Reshaping a minibinder against FliW

The target is the flagellar assembly factor FliW from Bacillales: MKIQSTILGQVEASESEILTFEKGLPGFENENNFILLSIEGNEVYQILQSIHSKEIGFVTANPYLFTSDYTFHLDESTVETLNIESEEDIIALAIVTVKEPFNTSTVNLKAPVIINTTSKKAKQCILENTDYPIRYAIDAQLQKDKG

The starting binder is a 94-residue miniprotein: GRYYELYDGGQIEIYDEINGAEIEISVLVNDDDDMFIHVNFLPDDEDEELYKEYSERVKEYKEFLKELLEKRPDVAEKQKKNIRRLLDYLLRRR

The two are predicted to dock like this:
Amino acid sequence: MKIQSTILGQVEASESEILTFEKGLPGFENENNFILLSIEGNEVYQILQSIHSKEIGFVTANPYLFTSDYTFHLDESTVETLNIESEEDIIALAIVTVKEPFNTSTVNLKAPVIINTTSKKAKQCILENTDYPIRYAIDAQLQKDKG
Amino acid sequence: GRYYELYDGGQIEIYDEINGAEIEISVLVNDDDDMFIHVNFLPDDEDEELYKEYSERVKEYKEFLKELLEKRPDVAEKQKKNIRRLLDYLLRRR
């Protein structure tokens, strides 16, 4: 199928990769279906793109690249909602607050998007029992990794 | 209160608050005057009243942003440059 994205333009994608947010994302009423679009040549960032609205999407990143001991626990409600049967099916994505220049951007480590890659269900989860910041500077990793 | 900032790079950020939770919306505009709206506020999805209030605020922000960009084509033009720079960063650095 062909997906329209304000960021990436027209992109070819498989219907089998559509992620379902049963309640949608907060503030994006009627946006229940997204797809995670890879960015060619970039292993750090992806676009979580609405299949319904080309203007709705999120730059996302792997939170473990910013803090290697990133850890979370999912409550029973979330496990049931996402039909999680194995930890191996779970991935976490941190939403990026995009700024100009991009190196001043931040990642939200406090509220990752949790995806079950088998059920294709996803939900944004607030990690209330952690001290992870909502705004973690992406350039803090650059200073350490010589990127 | 509700507040917005226009940065030198043309980025538009809207700041607001619901029950002590911050709302921040960043807007990117491409060459076709399409907006890319990014929101960094995350209410608990089991709090249906907060979800509804949040959704209503986002609709108000969308209407405000449309009006702002119609009144300020200079801001819209800067935003187009921001998307090109974002793509340059994401595509060429990796």
């Amino acid at each position: 199928m062909k997906i329209q994205s304000t960021i990436l333009g027209q992109v070819e994608a498989s219907e089998s990769e559509i992620l379902t947010f049963e309640k949608g994302l907060p503030g994006f009423e009627n946006e229940n279906n997204f797809i995670l679009l890879s960015i060619e040549g970039n292993e750090v960032y992806q676009i979580l793109q609405s299949i319904h609205s080309k203007e709705i999407g999120f730059v996302t990143a792997n939170p473990y690249l910013f803090t290697s001991d990133y850890t979370f626990h999912l409550d029973e409600s979330t496990v049931e909602t996402l039909n999680i049967e194995s930890e191996e099916d779970i991935i976490a994505l941190a939403i990026v607050t995009v700024k100009e220049p991009f190196n001043t951007s931040t990642v939200n480590l406090k509220a990752p998007v949790i995806i079950n890659t088998t059920s294709k269900k996803a939900k944004q989860c607030i990690l209330e029992n952690t001290d992870y910041p909502i705004r973690y500077a992406i350039d803090a990793q650059l200073q350490k990794d010589k990127g | 209160g509700r507040y917005y900032e226009l940065y030198d790079g043309g980025q538009i950020e809207i700041y607001d608050e619901i029950n002590g939770a911050e709302i921040e919306i960043s807007v990117l505009v491409n060459d076709d005057d399409d907006m890319f709206i990014h929101v960094n506020f995350l209410p608990d999805d089991e709090d249906e009243e907060l979800y509804k209030e949040y959704s209503e605020r986002v609709k108000e922000y969308k209407e405000f942003l449309k009006e702002l960009l119609e009144k300020r084509p200079d801001v819209a033009e800067k935003q187009k440059k921001n998307i090109r720079r974002l793509l340059d960063y994401l595509l060429r650095r990796r």

The site on FliW spans several strands and their neighboring loops, mixing nonpolar residues such as Pro26, Phe28 and Val98 with charged ones such as Lys99 and Arg135. Every structure and binding outcome here is computed, and none is measured. Each design makes one or two swaps in the current lead, which at first is the starting binder.

Design 1 changes Leu86 to Lys in the binder's second helix, where the leucine rests against target Val98 and Phe102. Does this sacrifice predicted binding strength?

Result: Yes, predicted strength is sacrificed, and the swap is dropped. The modelled pose is too uncertain to read, but a charge probably suits these nonpolar neighbors poorly.

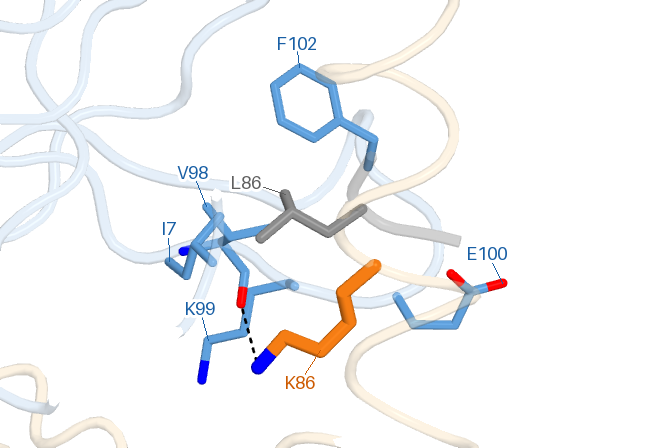
Leu86 to Lys near target Val98 and Phe102, with the old side chain gray, the new one orange and target residues blue. Throughout, dashed lines are the polar contacts of just the one model drawn; the text counts only contacts that most of the models share.

Design 2 combines Tyr51 to Arg, in the first helix, with Leu86 to Arg. The tyrosine lies against target Pro26, and the leucine against target Val98 and Phe102. What is the predicted consequence for binding?

Result: Decline. Both swaps are dropped. No reliable pose emerges, and either arginine could be responsible, since each brings charge to a nonpolar contact.

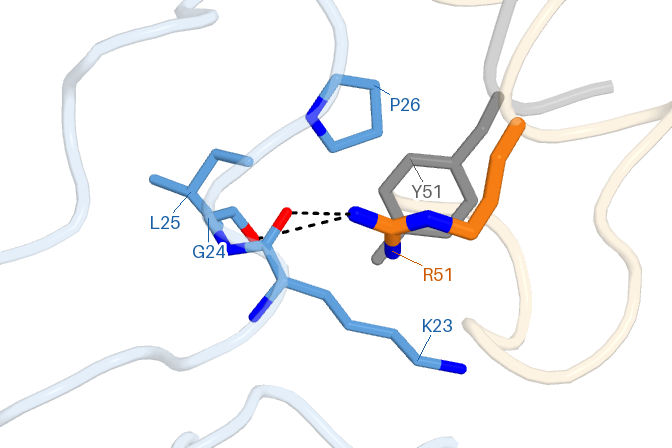
Tyr51 to Arg near target Leu25 and Pro26.

Design 3 changes Val39 to Ile on the binder's fourth strand, where the valine meets target Phe28. Is predicted binding better or worse than in the current lead?

Result: Better, and this becomes the current lead. Isoleucine keeps the contact, and binder Ile37 gains a backbone hydrogen bond to target Gly57. The extra carbon may fill the space more snugly while preserving the branched shape that strands favor.

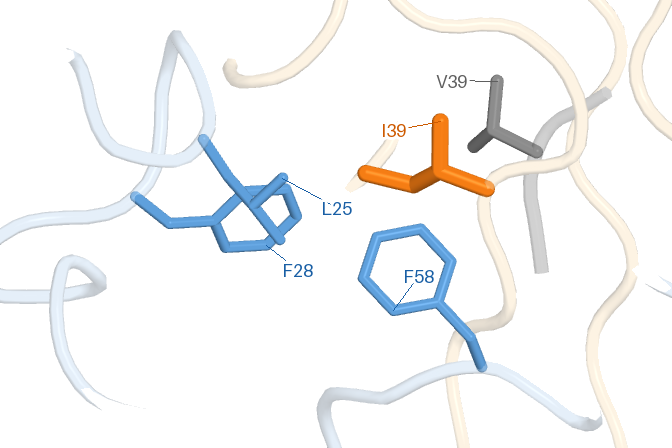
Val39 to Ile beside target Leu25, Phe28 and Phe58.

Design 4 pairs Ile37 to Leu, on the fourth strand, with Ile83 to Phe, in the second helix. Ile37 forms backbone hydrogen bonds with target Glu55 and Gly57, while Ile83 touches target Thr6 and Ile7. Does the pair hurt predicted binding?

Result: No, it is predicted to help, and both swaps carry forward. Leu37 only grazes target Gly57 and Phe58, while Phe83 keeps its predecessor's partners. The larger ring may cover them better, but neither swap can be credited alone.

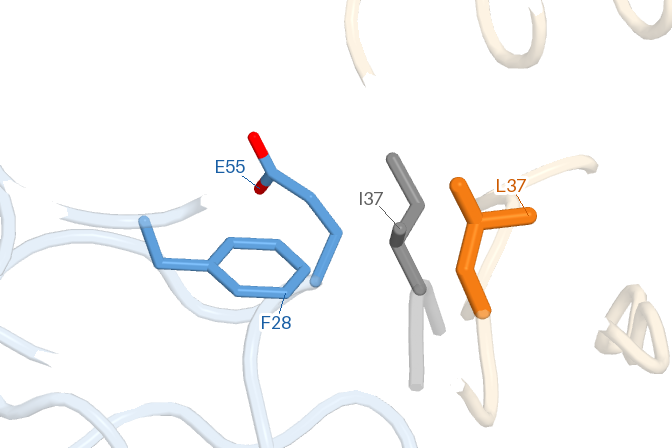
Ile37 to Leu near target Phe28 and Glu55.

Design 5 changes Glu22 to Met on the third strand and Phe36 to Asn on the fourth. Glu22 forms a salt bridge with target Arg135, and Phe36 lies across target Ile7 and Glu55 through Gly57. Is predicted strength sacrificed?

Result: No, predicted strength is about preserved, and the current lead stays. Met22 finds no lasting partner, while Asn36 hydrogen bonds to the backbone of target Glu55 and Gly57. These bonds may offset the lost contacts.

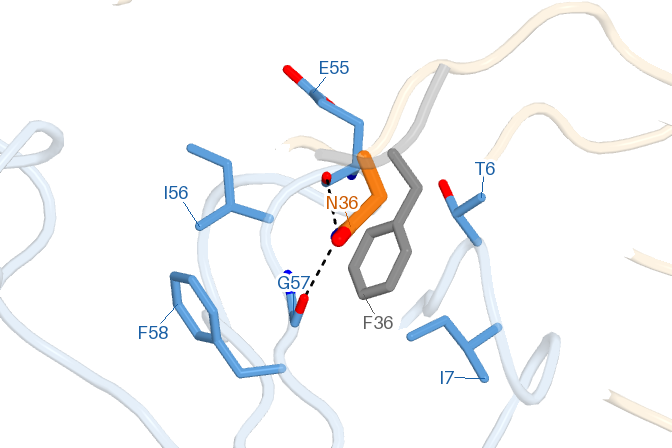
Phe36 to Asn beside target Ile7, Glu55 and Gly57.

Design 6 changes Leu86 to Met, at the helix position facing target Val98 and Phe102. What verdict describes the predicted effect on binding?

Result: None. The current lead stays. Methionine reaches both partners, which suggests that this spot accepts different nonpolar shapes more readily than the charge of lysine or arginine.

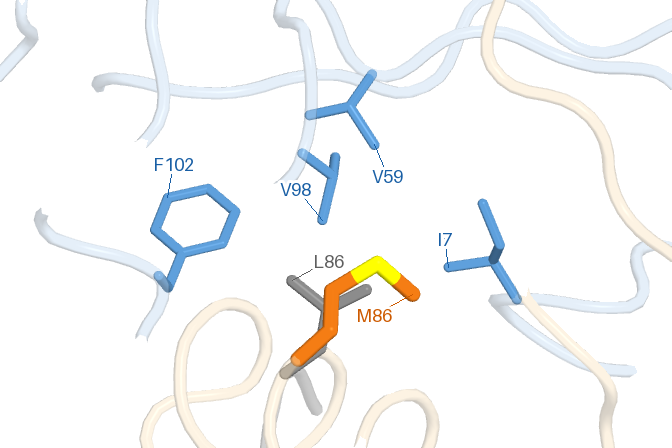
Leu86 to Met beside target Val98 and Phe102.

Design 7 makes two loop swaps, Phe41 to Ala and Asp45 to Tyr. Phe41 nestles among target Pro26, Phe28, Phe58, Ile95 and Gln124, with a backbone hydrogen bond to the last. Asp45 forms a salt bridge with target Lys123. Does predicted binding get better or worse?

Result: Worse, so neither is kept. Ala41 merely brushes target Pro26, and the binder's Tyr45 leans on target Lys23 and Lys123 without a salt bridge. The emptied pocket and the lost charge could both contribute.

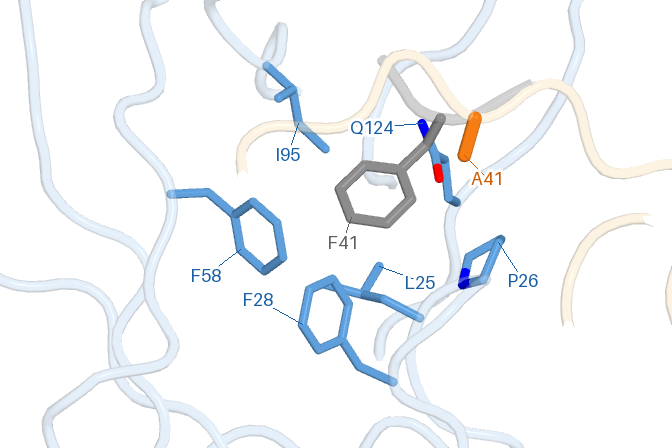
Phe41 to Ala among target Pro26, Phe28, Phe58 and Ile95.

Design 8 changes Glu24 to Gln on the third strand and Tyr54 to His in the first helix. Glu24 touches target Thr97 and forms salt bridges with target Lys99 and Arg135, while Tyr54 covers target Pro26 and Gly27. Is binding predicted to suffer?

Result: Yes, predicted binding suffers, and both are dropped. Neutral Gln24 loses the salt bridges, and His54 retains only target Pro26. Lost charge pairing is a plausible cause, though it is not isolated.

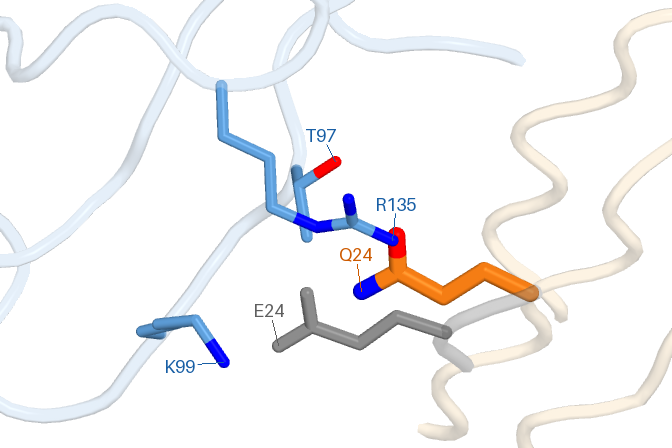
Glu24 to Gln near target Thr97, Lys99 and Arg135.

Design 9 combines Glu24 to Pro with Tyr51 to Phe. Glu24 pairs with target Lys99 and Arg135. Tyr51 sits against target Leu25 and Pro26 and hydrogen bonds to the backbone of target Lys23 and Leu25. Does this cost predicted strength?

Result: Yes, predicted strength falls, and the current lead stays. Phe51 keeps the nonpolar contacts but lacks the hydroxyl for those hydrogen bonds. Pro24 loses the salt bridges and may distort its strand, so either swap could be at fault.

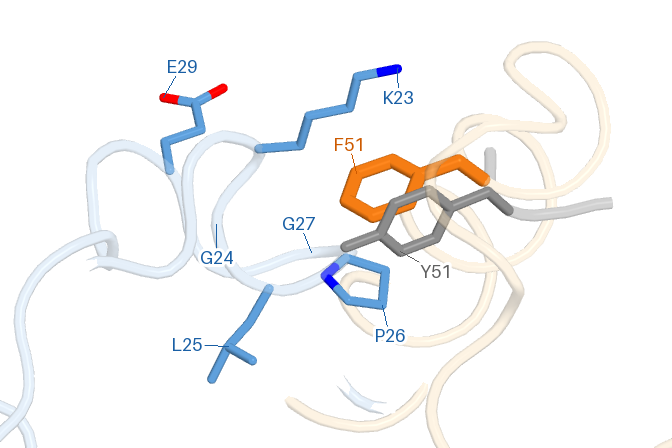
Tyr51 to Phe beside target Lys23, Leu25 and Pro26.

Design 10 changes only Phe41 to Asn, at the loop position enclosed by target Pro26, Phe28, Phe58, Ile95 and Gln124. What happens to predicted binding?

Result: Decline. The drop is large, and the swap is discarded. Asn41 leaves those partners and has only a glancing contact with target Ile134. A small polar group apparently cannot replace a ring in this mostly hydrophobic pocket.

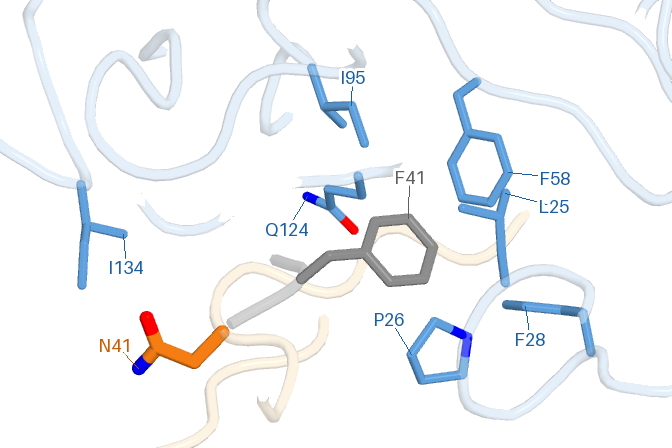
Phe41 to Asn near target Pro26, Phe28, Phe58 and Ile134.

Design 11 changes Asn30 to Leu on the third strand and Asn40 to Ser on the fourth. Asn30 touches target Thr6, and Asn40 hydrogen bonds to target Asn108. Is the binder predicted to bind better or worse?

Result: Worse, and both are dropped. Leu30 still meets target Thr6, while Ser40 bonds to target Asn108 through its backbone. Serine may be too short to reproduce the side-chain bond, though the leucine could also matter.

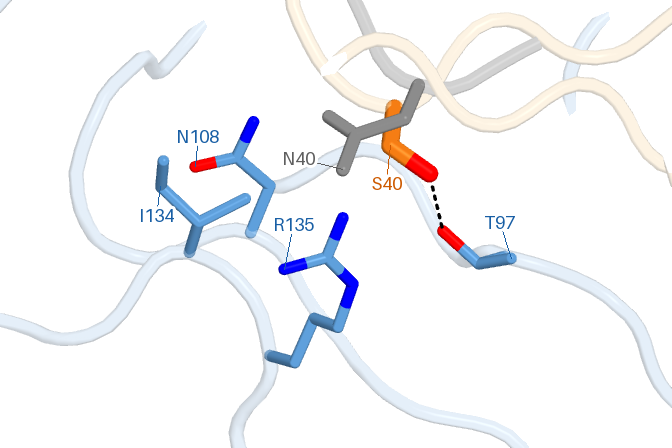
Asn40 to Ser near target Thr97 and Asn108.

Design 12 pairs Leu28 to Asn, on the third strand, with Leu91 to Phe, in the second helix. Leu28 rests on target Val98, and Leu91 just reaches target Ile39. Does this hurt predicted binding?

Result: No, predicted binding is essentially unchanged, and neither is kept. Asn28 largely withdraws from target Val98, while Phe91 settles against target Leu8 and Ile39. The loss and gain may cancel.

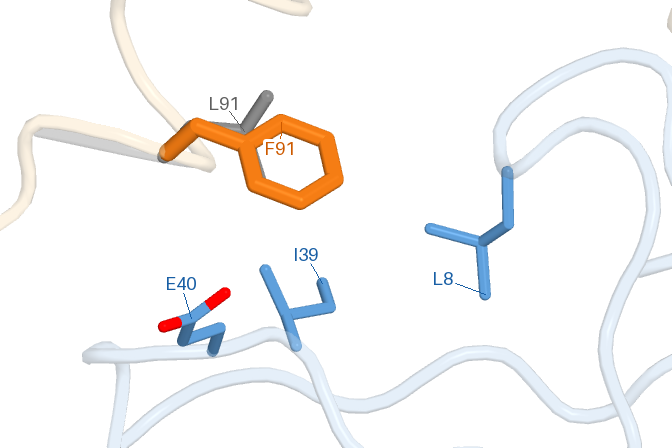
Leu91 to Phe beside target Leu8 and Ile39.

Design 13 changes Asp45 to Glu in a binder loop, where the aspartate forms a salt bridge with target Lys123. Is any predicted strength given up?

Result: No, predicted strength holds about level, and the current lead stays. Glutamate keeps the bridge and also touches target Lys23, so either length of acidic side chain seems to serve.

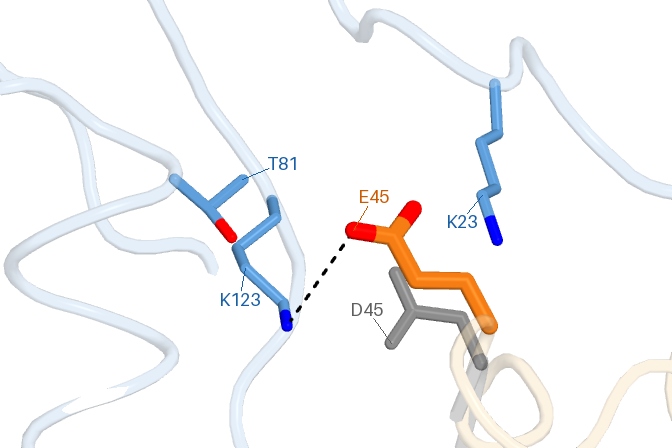
Asp45 to Glu near target Lys23 and Lys123.

Design 14 changes Ser55 to Ala in the first helix and Tyr89 to Ile in the second. Ser55 hydrogen bonds to target Glu29, and Tyr89 lies against target Phe102. Which verdict sums up the predicted effect?

Result: Decline. Both are dropped. Ala55 loses the hydrogen bond, while Ile89 still meets target Phe102. The missing serine hydroxyl, the missing aromatic ring, or both may explain it.

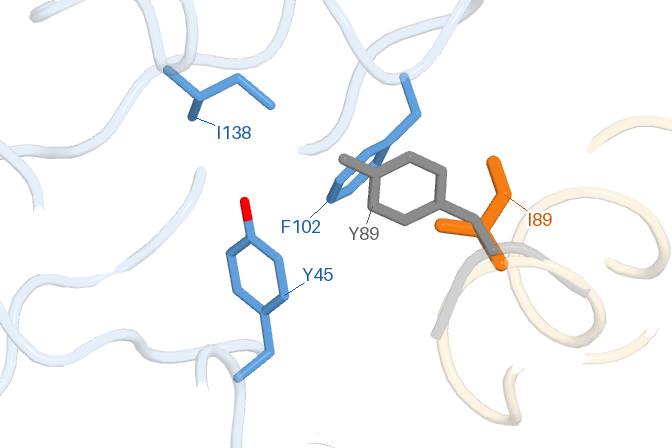
Tyr89 to Ile near target Tyr45 and Phe102.

Design 15 combines Gly9 to Asn, in a loop, with Tyr54 to Ala, in the first helix. Gly9 has no consistent partner, while Tyr54 covers target Pro26 and Gly27. Is predicted binding better or worse than in the current lead?

Result: Better, and both swaps carry forward. Asn9 touches target Glu100 and hydrogen bonds to its backbone. Ala54 makes little contact, but binder Ser55 now bonds to the backbone of target Glu29. The new bond from Asn9 or a closer seating of the helix could explain the gain.

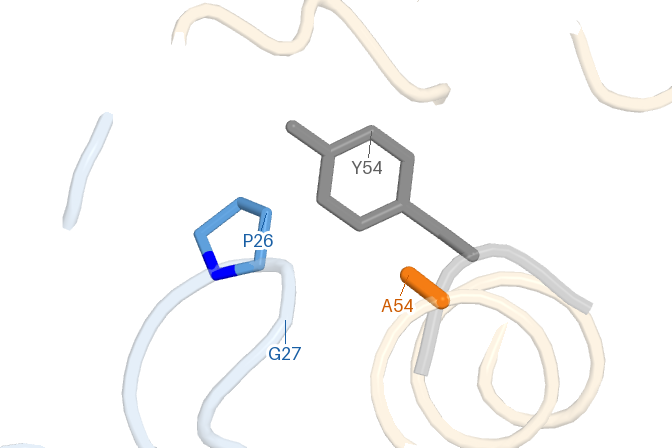
Tyr54 to Ala beside target Pro26 and Gly27.

Design 16 changes Leu42 to Ser in a binder loop, where the leucine touches target Ile126 and Ile134. Does the swap harm predicted binding?

Result: No, predicted binding is much the same, and the leucine stays. Ser42 hydrogen bonds to target Asn108, which may compensate for the lost nonpolar contacts.

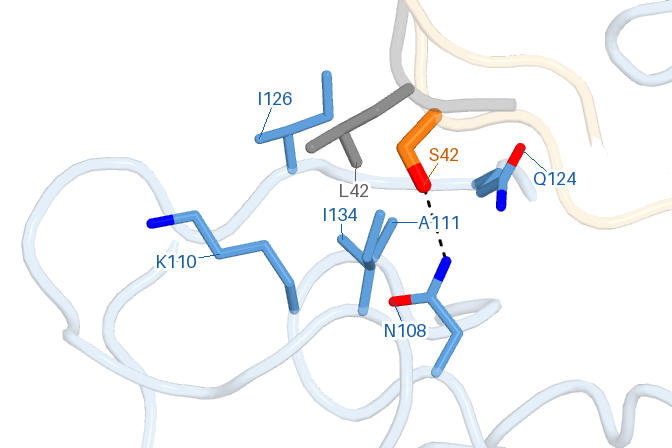
Leu42 to Ser near target Asn108, Ile126 and Ile134.

Design 17 changes Phe36 to Leu on the fourth strand, where the ring touches target Ile7, Glu55 and Gly57. Does this sacrifice predicted strength?

Result: No, predicted strength improves, and this becomes the current lead. Leucine keeps target Ile7 and Gly57. The contacts do not explain the gain, though the earlier asparagine also hints that a ring is unnecessary here.

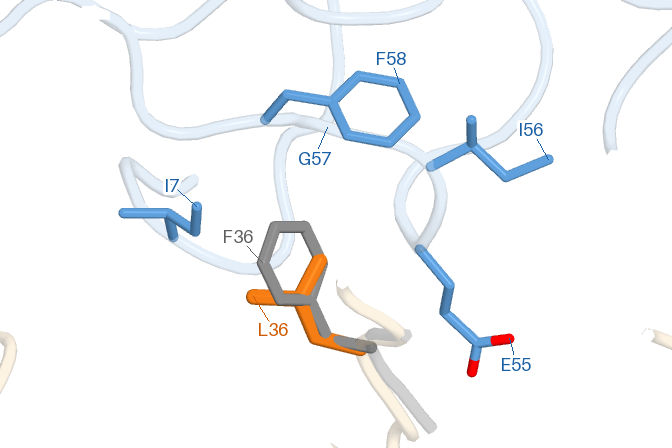
Phe36 to Leu beside target Ile7, Glu55 and Gly57.

Design 18 changes Glu48 to Asp in the first helix, where the glutamate has no stable target partner. What is the predicted consequence?

Result: None. The current lead stays. Asp48 gains a salt bridge with target Lys23, but competition from water may limit its value.

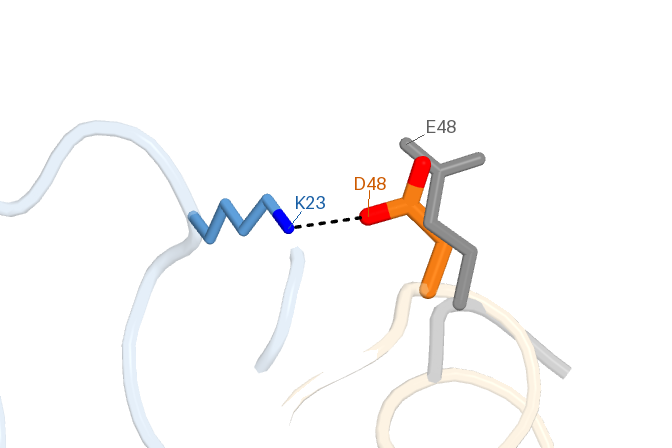
Glu48 to Asp near target Lys23.

The best overall is design 17, which carries Gly9 to Asn, Phe36 to Leu, Ile37 to Leu, Val39 to Ile, Tyr54 to Ala and Ile83 to Phe. It is predicted to bind far better than the starting binder, with a confidently modelled interface.

Its sequence is: GRYYELYDNGQIEIYDEINGAEIEISVLVNDDDDMLLHINFLPDDEDEELYKEASERVKEYKEFLKELLEKRPDVAEKQKKNFRRLLDYLLRRR

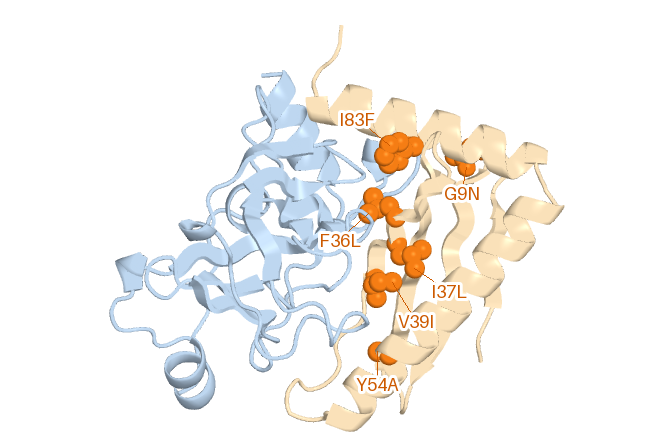
The final complex, with the target pale blue, the binder pale orange and side chains that differ from the start as orange spheres.

Against FliW, the predictions most clearly favor well-fitted nonpolar side chains. These are binder Phe41 in the pocket around target Pro26, Phe28 and Phe58, binder Ile39 against target Phe28, binder Leu36 against target Ile7 and Gly57, and leucine or methionine at binder position 86, facing target Val98 and Phe102. They disfavor a small or polar residue at 41 and a positive charge at 86.

With less certainty, because the evidence comes from paired swaps, the predictions favor keeping binder Glu24 between target Lys99 and Arg135, an acid at binder position 45 near target Lys123, and the binder's Asn40, Tyr51, Ser55 and Tyr89. The binder's Leu37 with Phe83, and Asn9 with Ala54, are favored as pairs. Binder positions 42 and 48 look more forgiving, and a new hydrogen bond or salt bridge there brings no clear predicted gain.